Substitutions in a minibinder against an archaeal thermal regulator protein

The target is the lineage-specific thermal regulator protein from Candidatus Bathyarchaeota, or possibly one domain of it. Its binding site is mostly helical, with hydrophobic side chains and glycines lying among charged residues.

Target sequence: MRQKLREVQIKFMRGLLDLVVLQFLKVEPMHGYQIITNIRRNFGVYFGPGTIYPLLGALEEKGYIRSRWDLENDRPRKVYSLTPEGQGLLNGTEESLNHICRRLNTIGLNRLYADNHNGVLKSRNQYLKDLKKH

Starting binder, 63 residues: SMTKEEIKEEIRELLREIRRLKREYYESSSPEERKSPSYQLIMGAMSKAEAALEELLEEVEEE

Folding the sequences together gives this model.
């Protein structure tokens, strides 16, 4: 059942969210809403503010990220960035995390979520070809 | 319109792949790396996905 396979993907992603968030913040500092959007865009799974903001608080308490207020607009928002400790954790897992995330896309979990989701359909074999090019 | 047997075989194929990923990750890690928080998070996530696929396969077989 398609819904059950998506539930499997969601459970897997939830177990990895700490590392996924650190990987996004390695690229650049982000607001919480940018993190939510990047997860949806890259993995086709939505985690809302009720999940992501408590996770960010816990990562900050552990010292893996830090926040500062961005006051350059009418509504100040926290900007999160990676600490040296967070970078260290990510360095120990970066290749493994990237490899596993690519392999999960090839075992069909992402296909079920992406079916007509962006108006584009790909066969499993064509998707595997695209992954090998990168 | 996949048949019930085609759905079961797809789930079995996904199980084989995630078990292969777990084996590869275990074998590529030293005993010391296996104690790390990073290893436990990644292996734990794969084990949860495996258990969810096993549960899904049982549900399809019961129907």
């Amino acid at each position: 059942m398609r819904q059950k396979l998506r539930e499997v993907q969601i459970k897997f992603m939830r177990g990895l969210l700490d590392l996924v968030v650190l990987q996004f913040l390695k690229v650049e500092p982000m607001h919480g809403y940018q993190i939510i959007t990047n997860i949806r865009r890259n993995f086709g799974v939505y985690f809302g503010p009720g999940t992501i903001y408590p996770l960010l608080g816990a990562l900050e308490e552990k010292g893996y990220i830090r926040s500062r207020w961005d006051l350059e607009n009418d509504r100040p928002r926290k900007v999160y960035s990676l600490t040296p400790e967070g970078q260290g954790l990510l360095n120990g897992t970066e290749e493994s995390l990237n490899h596993i995330c690519r392999r999960l896309n090839t075992i069909g979990l992402n296909r079920l979520y992406a079916d007509n989701h962006n108006g584009v359909l790909k066969s499993r074999n064509q998707y595997l070809k695209d992954l090998k090019k990168h | 319109s996949m048949t019930k047997e085609e759905i079961k075989e797809e789930i079995r194929e996904l199980l084989r792949e995630i078990r292969r990923l777990k084996r590869e990750y275990y074998e590529s890690s030293s005993p010391e790396e296996r104690k790390s928080p990073s290893y436990q998070l990644i292996m734990g996530a794969m084990s949860k996905a495996e258990a969810a696929l096993e549960e899904l396969l049982e549900e399809v077989e019961e129907e």

Every structure and outcome here comes from computation, and none has been confirmed by experiment.

At the start, the binder's third helix lays L41, I42, A45, M46, A49, A52 and L53 along the site. Its first helix brings E17 and E24 into salt bridges with target R103. Each round alters the best design so far, and substitutions carry forward only if they improve it.

In round 1, the L41F/A49I/A52G variant is predicted to gain a great deal of affinity. In the third helix, L41 met only target L19, whereas F41 also reaches target D18 and L89. I49 keeps alanine's contact with target F12 and adds L16, while G52 nearly lets go of target K11. Larger hydrophobic side chains plausibly fill spare room, though no single substitution can be credited. All three are kept.

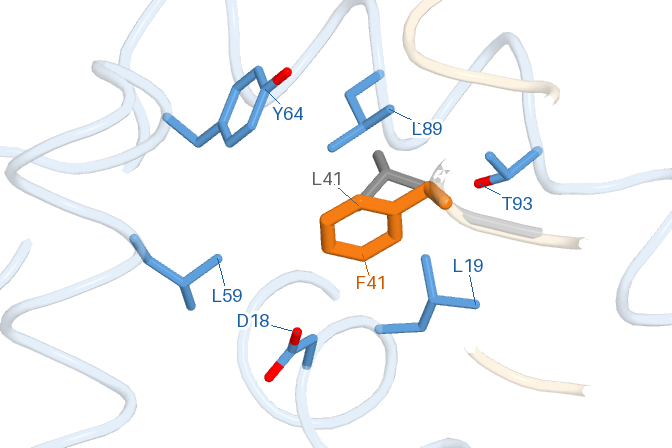
L41F near target D18, L19 and L89, with the old side chain gray (overlaid on the new pose), the new one orange and target residues blue. Dashes in these pictures mark polar contacts in a single prediction; the discussion ignores those that don't recur across predictions.

In round 2, modelled binding after L21V/A45L/E59F is far worse than that of the best design so far. Binder L21 lay against target R103 and L104, A45 grazed target G15 and L16, and E59 paired with target K4. The variant cannot be placed reliably, so crowding at position 45 and a lost salt bridge are only possible explanations.

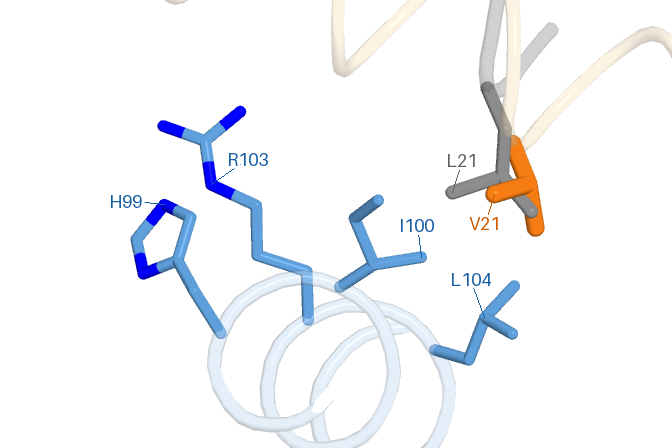
L21V beside target H99, I100, R103 and L104.

If E17D/I49M/E55D is introduced, as in round 3, the predicted verdict is severe impairment. Binder E17 and E55 formed salt bridges with target R103 and K11, and I49 rested on target F12 and L16. No dependable pose emerges. Aspartate keeps the charge but may fall short, and flexible methionine may fit less snugly than isoleucine.

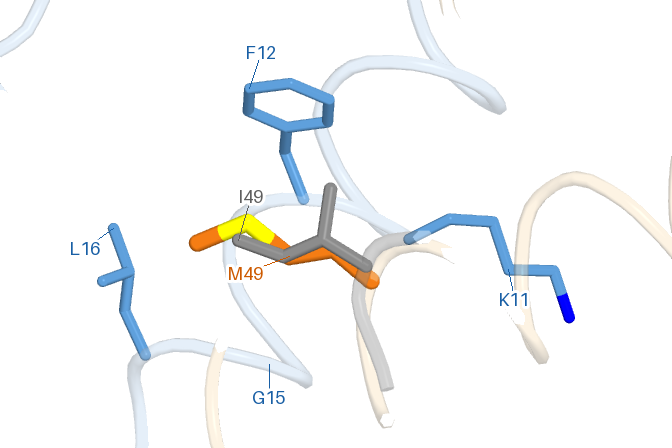
I49M among target K11, F12, G15 and L16.

In round 4, the L14Y/E17H/L56N variant's computed binding greatly underperforms the best design so far. Binder L14 touched target F12 and I107, L56 covered target E7 and V8, and E17 paired with target R103. The new arrangement is uncertain, but more polar replacements for the leucines and the loss of a negative charge could both hurt.

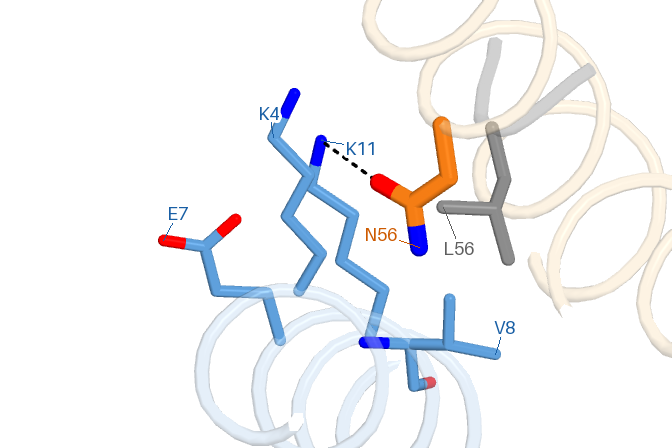
L56N with target K4, E7, V8 and K11.

The S1M/F41I/K48M variant of round 5 is expected to lose much of its affinity. Binder S1 had no stable partner, but K48 formed a salt bridge with target D18, which the F41 ring also touched. Removing both charge and ring may undo this patch, although there is no trustworthy pose to inspect.

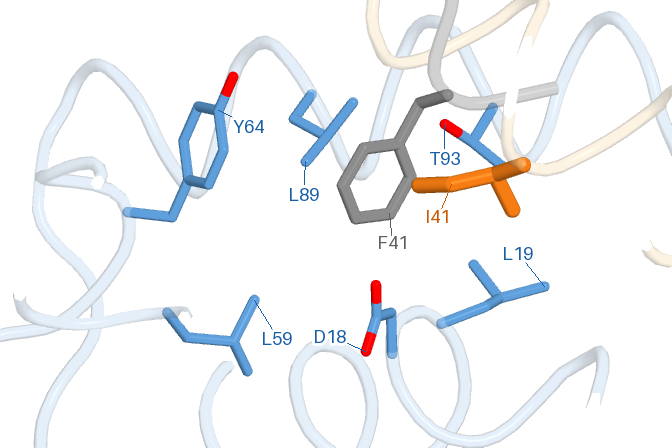
F41I near target D18, L19, Y64 and L89.

In round 6, predicted binding after S29R/L53F is better than that of the best design so far. In the third helix, F53 retains leucine's contacts with target V8 and F12 and adds K11. R29, in a binder loop, only brushes target S96. The broader aromatic surface seems the likelier cause, but the two are not tested separately. Both carry forward.

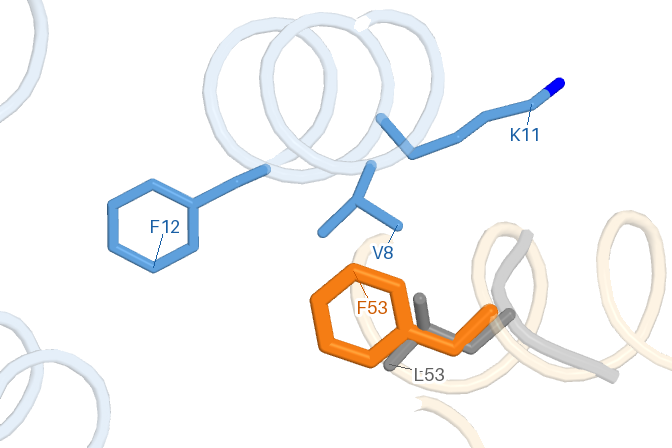
L53F beside target V8, K11 and F12.

With F41I/M46F/G52M in round 7, the computed verdict is a large impairment. Binder F41 lay on target D18, L19 and L89, M46 met target I100, and G52 sat near target K11. The complex is too uncertain to read, but removing bulk at 41 while adding it at 46 and 52 might unseat the third helix.

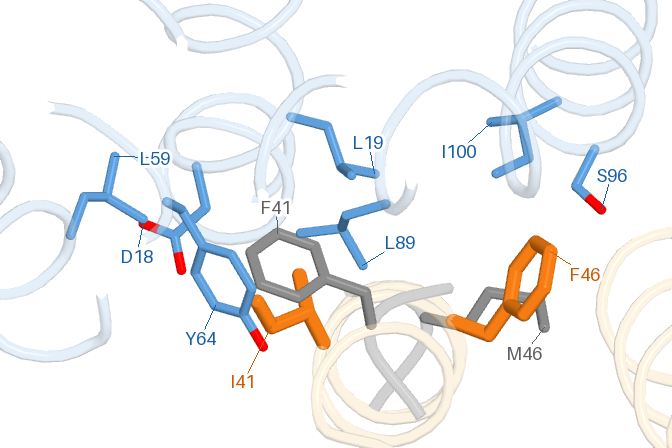
F41I/M46F with target D18, L19, L89, S96 and I100.

In round 8, the S36T/I49A/F53L variant is predicted to underperform the best design so far by a wide margin. Binder S36 is a loop residue with no regular contact. The other substitutions restore the smaller starting residues at two positions that both touched target F12. Thinner packing there is a reasonable inference, though no reliable pose confirms it.

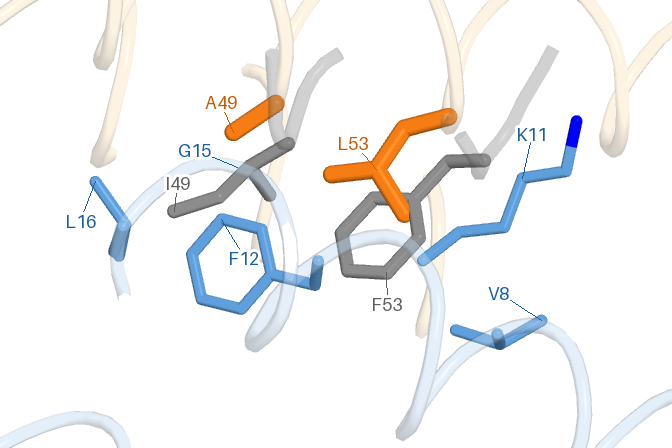
I49A/F53L with target V8, K11, F12, G15 and L16.

In round 9, the E10Y/I49S/L56W variant loses predicted affinity heavily. Small, polar S49 only skims target F12 and G15, where isoleucine pressed on both and on L16. Y10 gives up glutamate's contact with target L112, and W56 keeps target V8 and K11 but leaves E7. Poor coverage of the hydrophobic patch probably contributes.

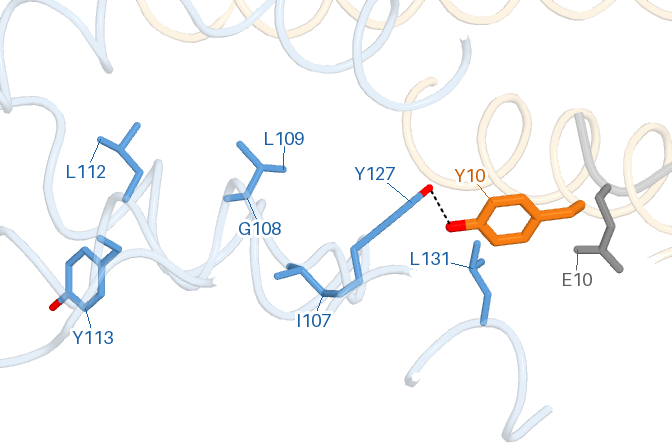
E10Y near target I107, L109, L112 and Y113.

In round 10, computed binding after E24W/F41I/E55Q is far worse than that of the best design so far. Binder W24 trades a salt bridge with target R103 for packing against H99. Neutral Q55 loses the salt bridge to target K11, and I41 holds target L19 and L89 but not D18. The new packing apparently cannot repay these losses.

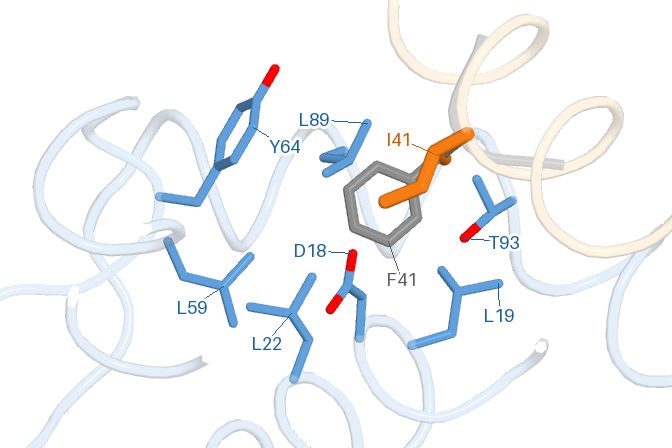
F41I among target D18, L19, L22 and L89.

If E17R/I18Q is introduced, in round 11, binding is expected to be greatly impaired. In the first helix, R17 hydrogen bonds to the backbone of target I107, but the salt bridge to R103 is gone. Binder residue 18 grazes target L104 either way. Charge reversal beside an arginine is the obvious suspect, though glutamine could also disturb the binder's own packing.

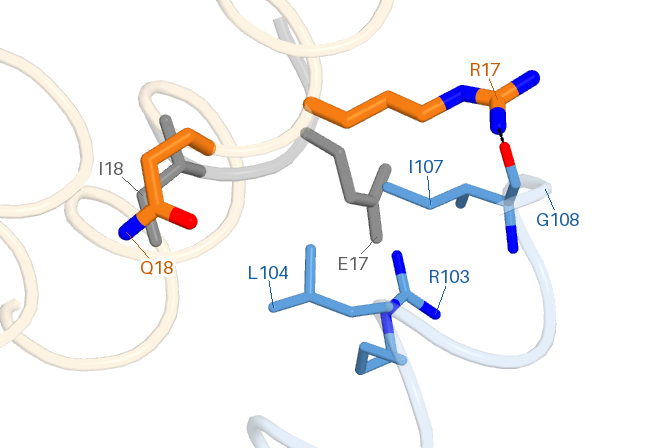
E17R/I18Q beside target R103, L104, I107 and G108.

In round 12, the L14I/R29Q/I42V variant's modelled binding underperforms the best design so far. Binder residue 14 shifts from target L109 to G108, and Q29 loses a faint touch on target S96. V42 keeps target T93 and S96 and adds L97, while binder S38 leaves target G92. These mixed changes do not clearly explain the decline.

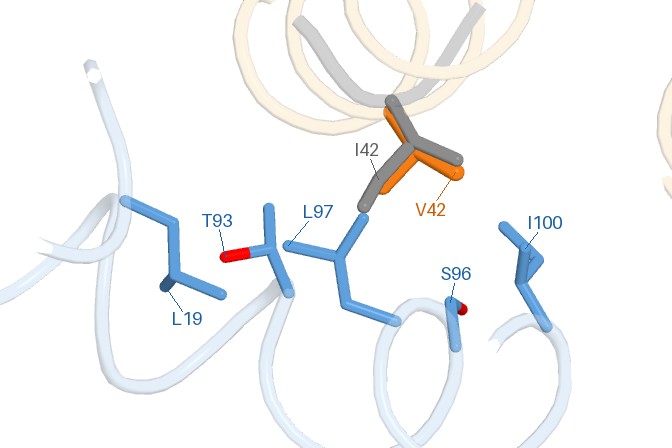
I42V with target T93, S96, L97 and I100.

The R20Y/F41R/V60T variant of round 13 is predicted to lose affinity sharply. Replacing binder R20 removes a like charge near target R103, and V60 had touched target K4. With no credible pose, one inference is that charged R41 is ill suited to target L19 and L89, outweighing any relief from repulsion.

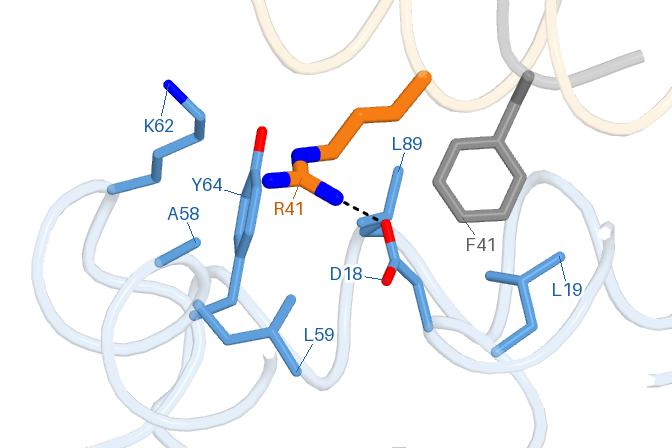
F41R near target D18, L19, Y64 and L89.

In round 14, expected binding after I7V/I49Y is far below that of the best design so far. Binder I7 touched target M1, and I49 fitted against target F12, G15 and L16. The variant's placement is unresolved, but tyrosine may be too large or too polar there.

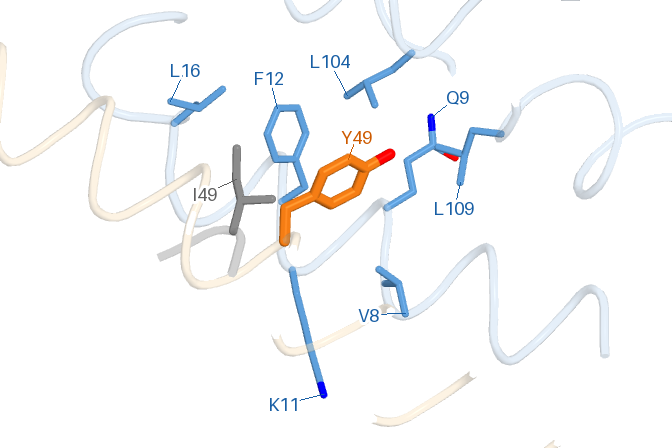
I49Y among target V8, K11, F12 and L16.

For M46K/E55D in round 15, the modelled verdict is severe impairment. Lysine puts a charge where binder M46 met hydrophobic target I100, and aspartate shortens the side chain that reached target K11. Either could be costly, but no convincing complex is available to check.

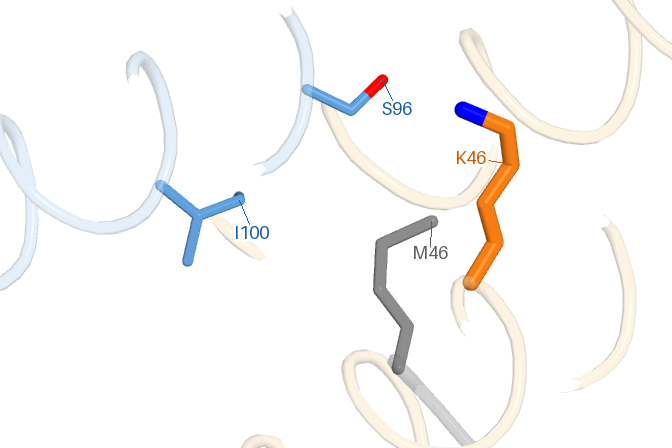
M46K beside target S96 and I100.

In round 16, the M2K/L56M variant is computed to underperform the best design so far. Binder residue 2 moves from target L112 to M1 and hydrogen bonds to the backbone of target R111. M56 retains leucine's partners and adds target K4. These contacts do not explain the loss, though binder F53 parting from target F12 might.

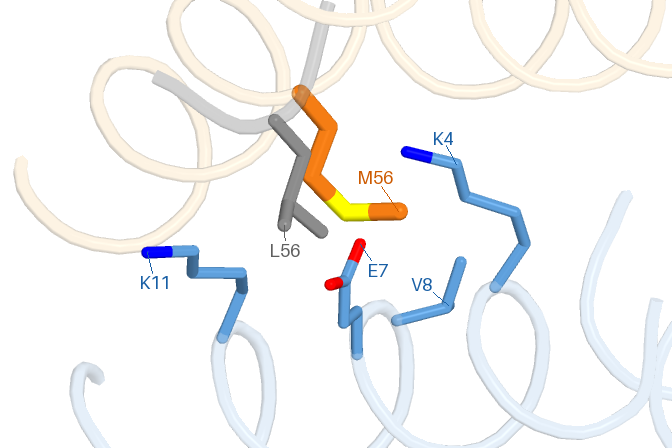
L56M with target K4, E7, V8 and K11.

In round 17, the I11N/E55V/E63F variant loses predicted affinity. Binder V55 cannot form glutamate's salt bridge with target K11, and binder F53 again leaves target F12. Both seem more consequential than N11, which skims target V8 as isoleucine did, or F63, which drops a marginal contact with target K4.

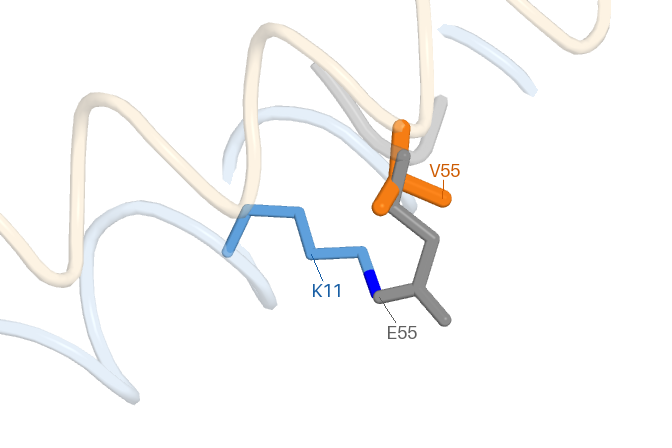
E55V next to target K11.

In round 18, modelled binding after I7K/Y25Q/A45T is better than that of the best design so far. Binder T45 rests against target L16, which alanine only grazed, and binder I42 gains target I100. Binder residue 7 moves from target M1 to L5, while residue 25 still brushes target S96. Threonine may fill a small gap, though its effect is not isolated. All three are kept.

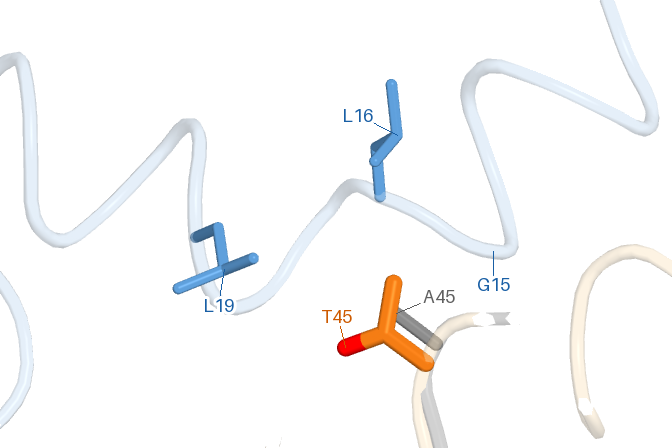
A45T beside target G15, L16 and L19.

The best design overall carries I7K/Y25Q/S29R/L41F/A45T/A49I/A52G/L53F and is predicted to bind far better than the start, with a confidently modelled interface.

Final sequence: SMTKEEKKEEIRELLREIRRLKREQYESRSPEERKSPSYQFIMGTMSKIEAGFEELLEEVEEE

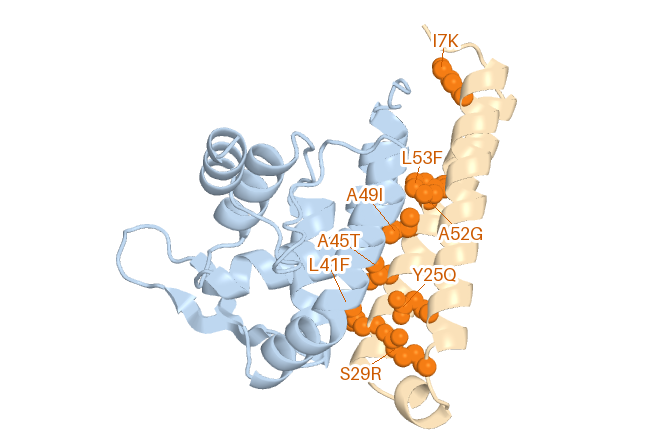
The final complex, with the target pale blue, the binder pale orange and side chains that differ from the start as orange spheres.

The predictions favor a largely hydrophobic face on the binder's third helix. It has phenylalanine at 41 against target D18, L19, Y64 and L89, isoleucine at 49 over target F12, G15 and L16, and phenylalanine at 53 against target V8, K11 and F12. Compact T45 meets target L16, nonpolar I42 and M46 cover target I100, and L56 lies on target V8. Around this face they favor long, complementary charged side chains: glutamates at 17 and 24 for target R103, glutamate at 55 for target K11, and lysine at 48 for target D18.

Because substitutions came in groups, what to avoid is inferred. The predictions disfavor designs that replace the ring at 41 with isoleucine or arginine, make 49 smaller, bulkier or more flexible, put a charge at 46, or shorten, neutralize or reverse the salt-bridging side chains.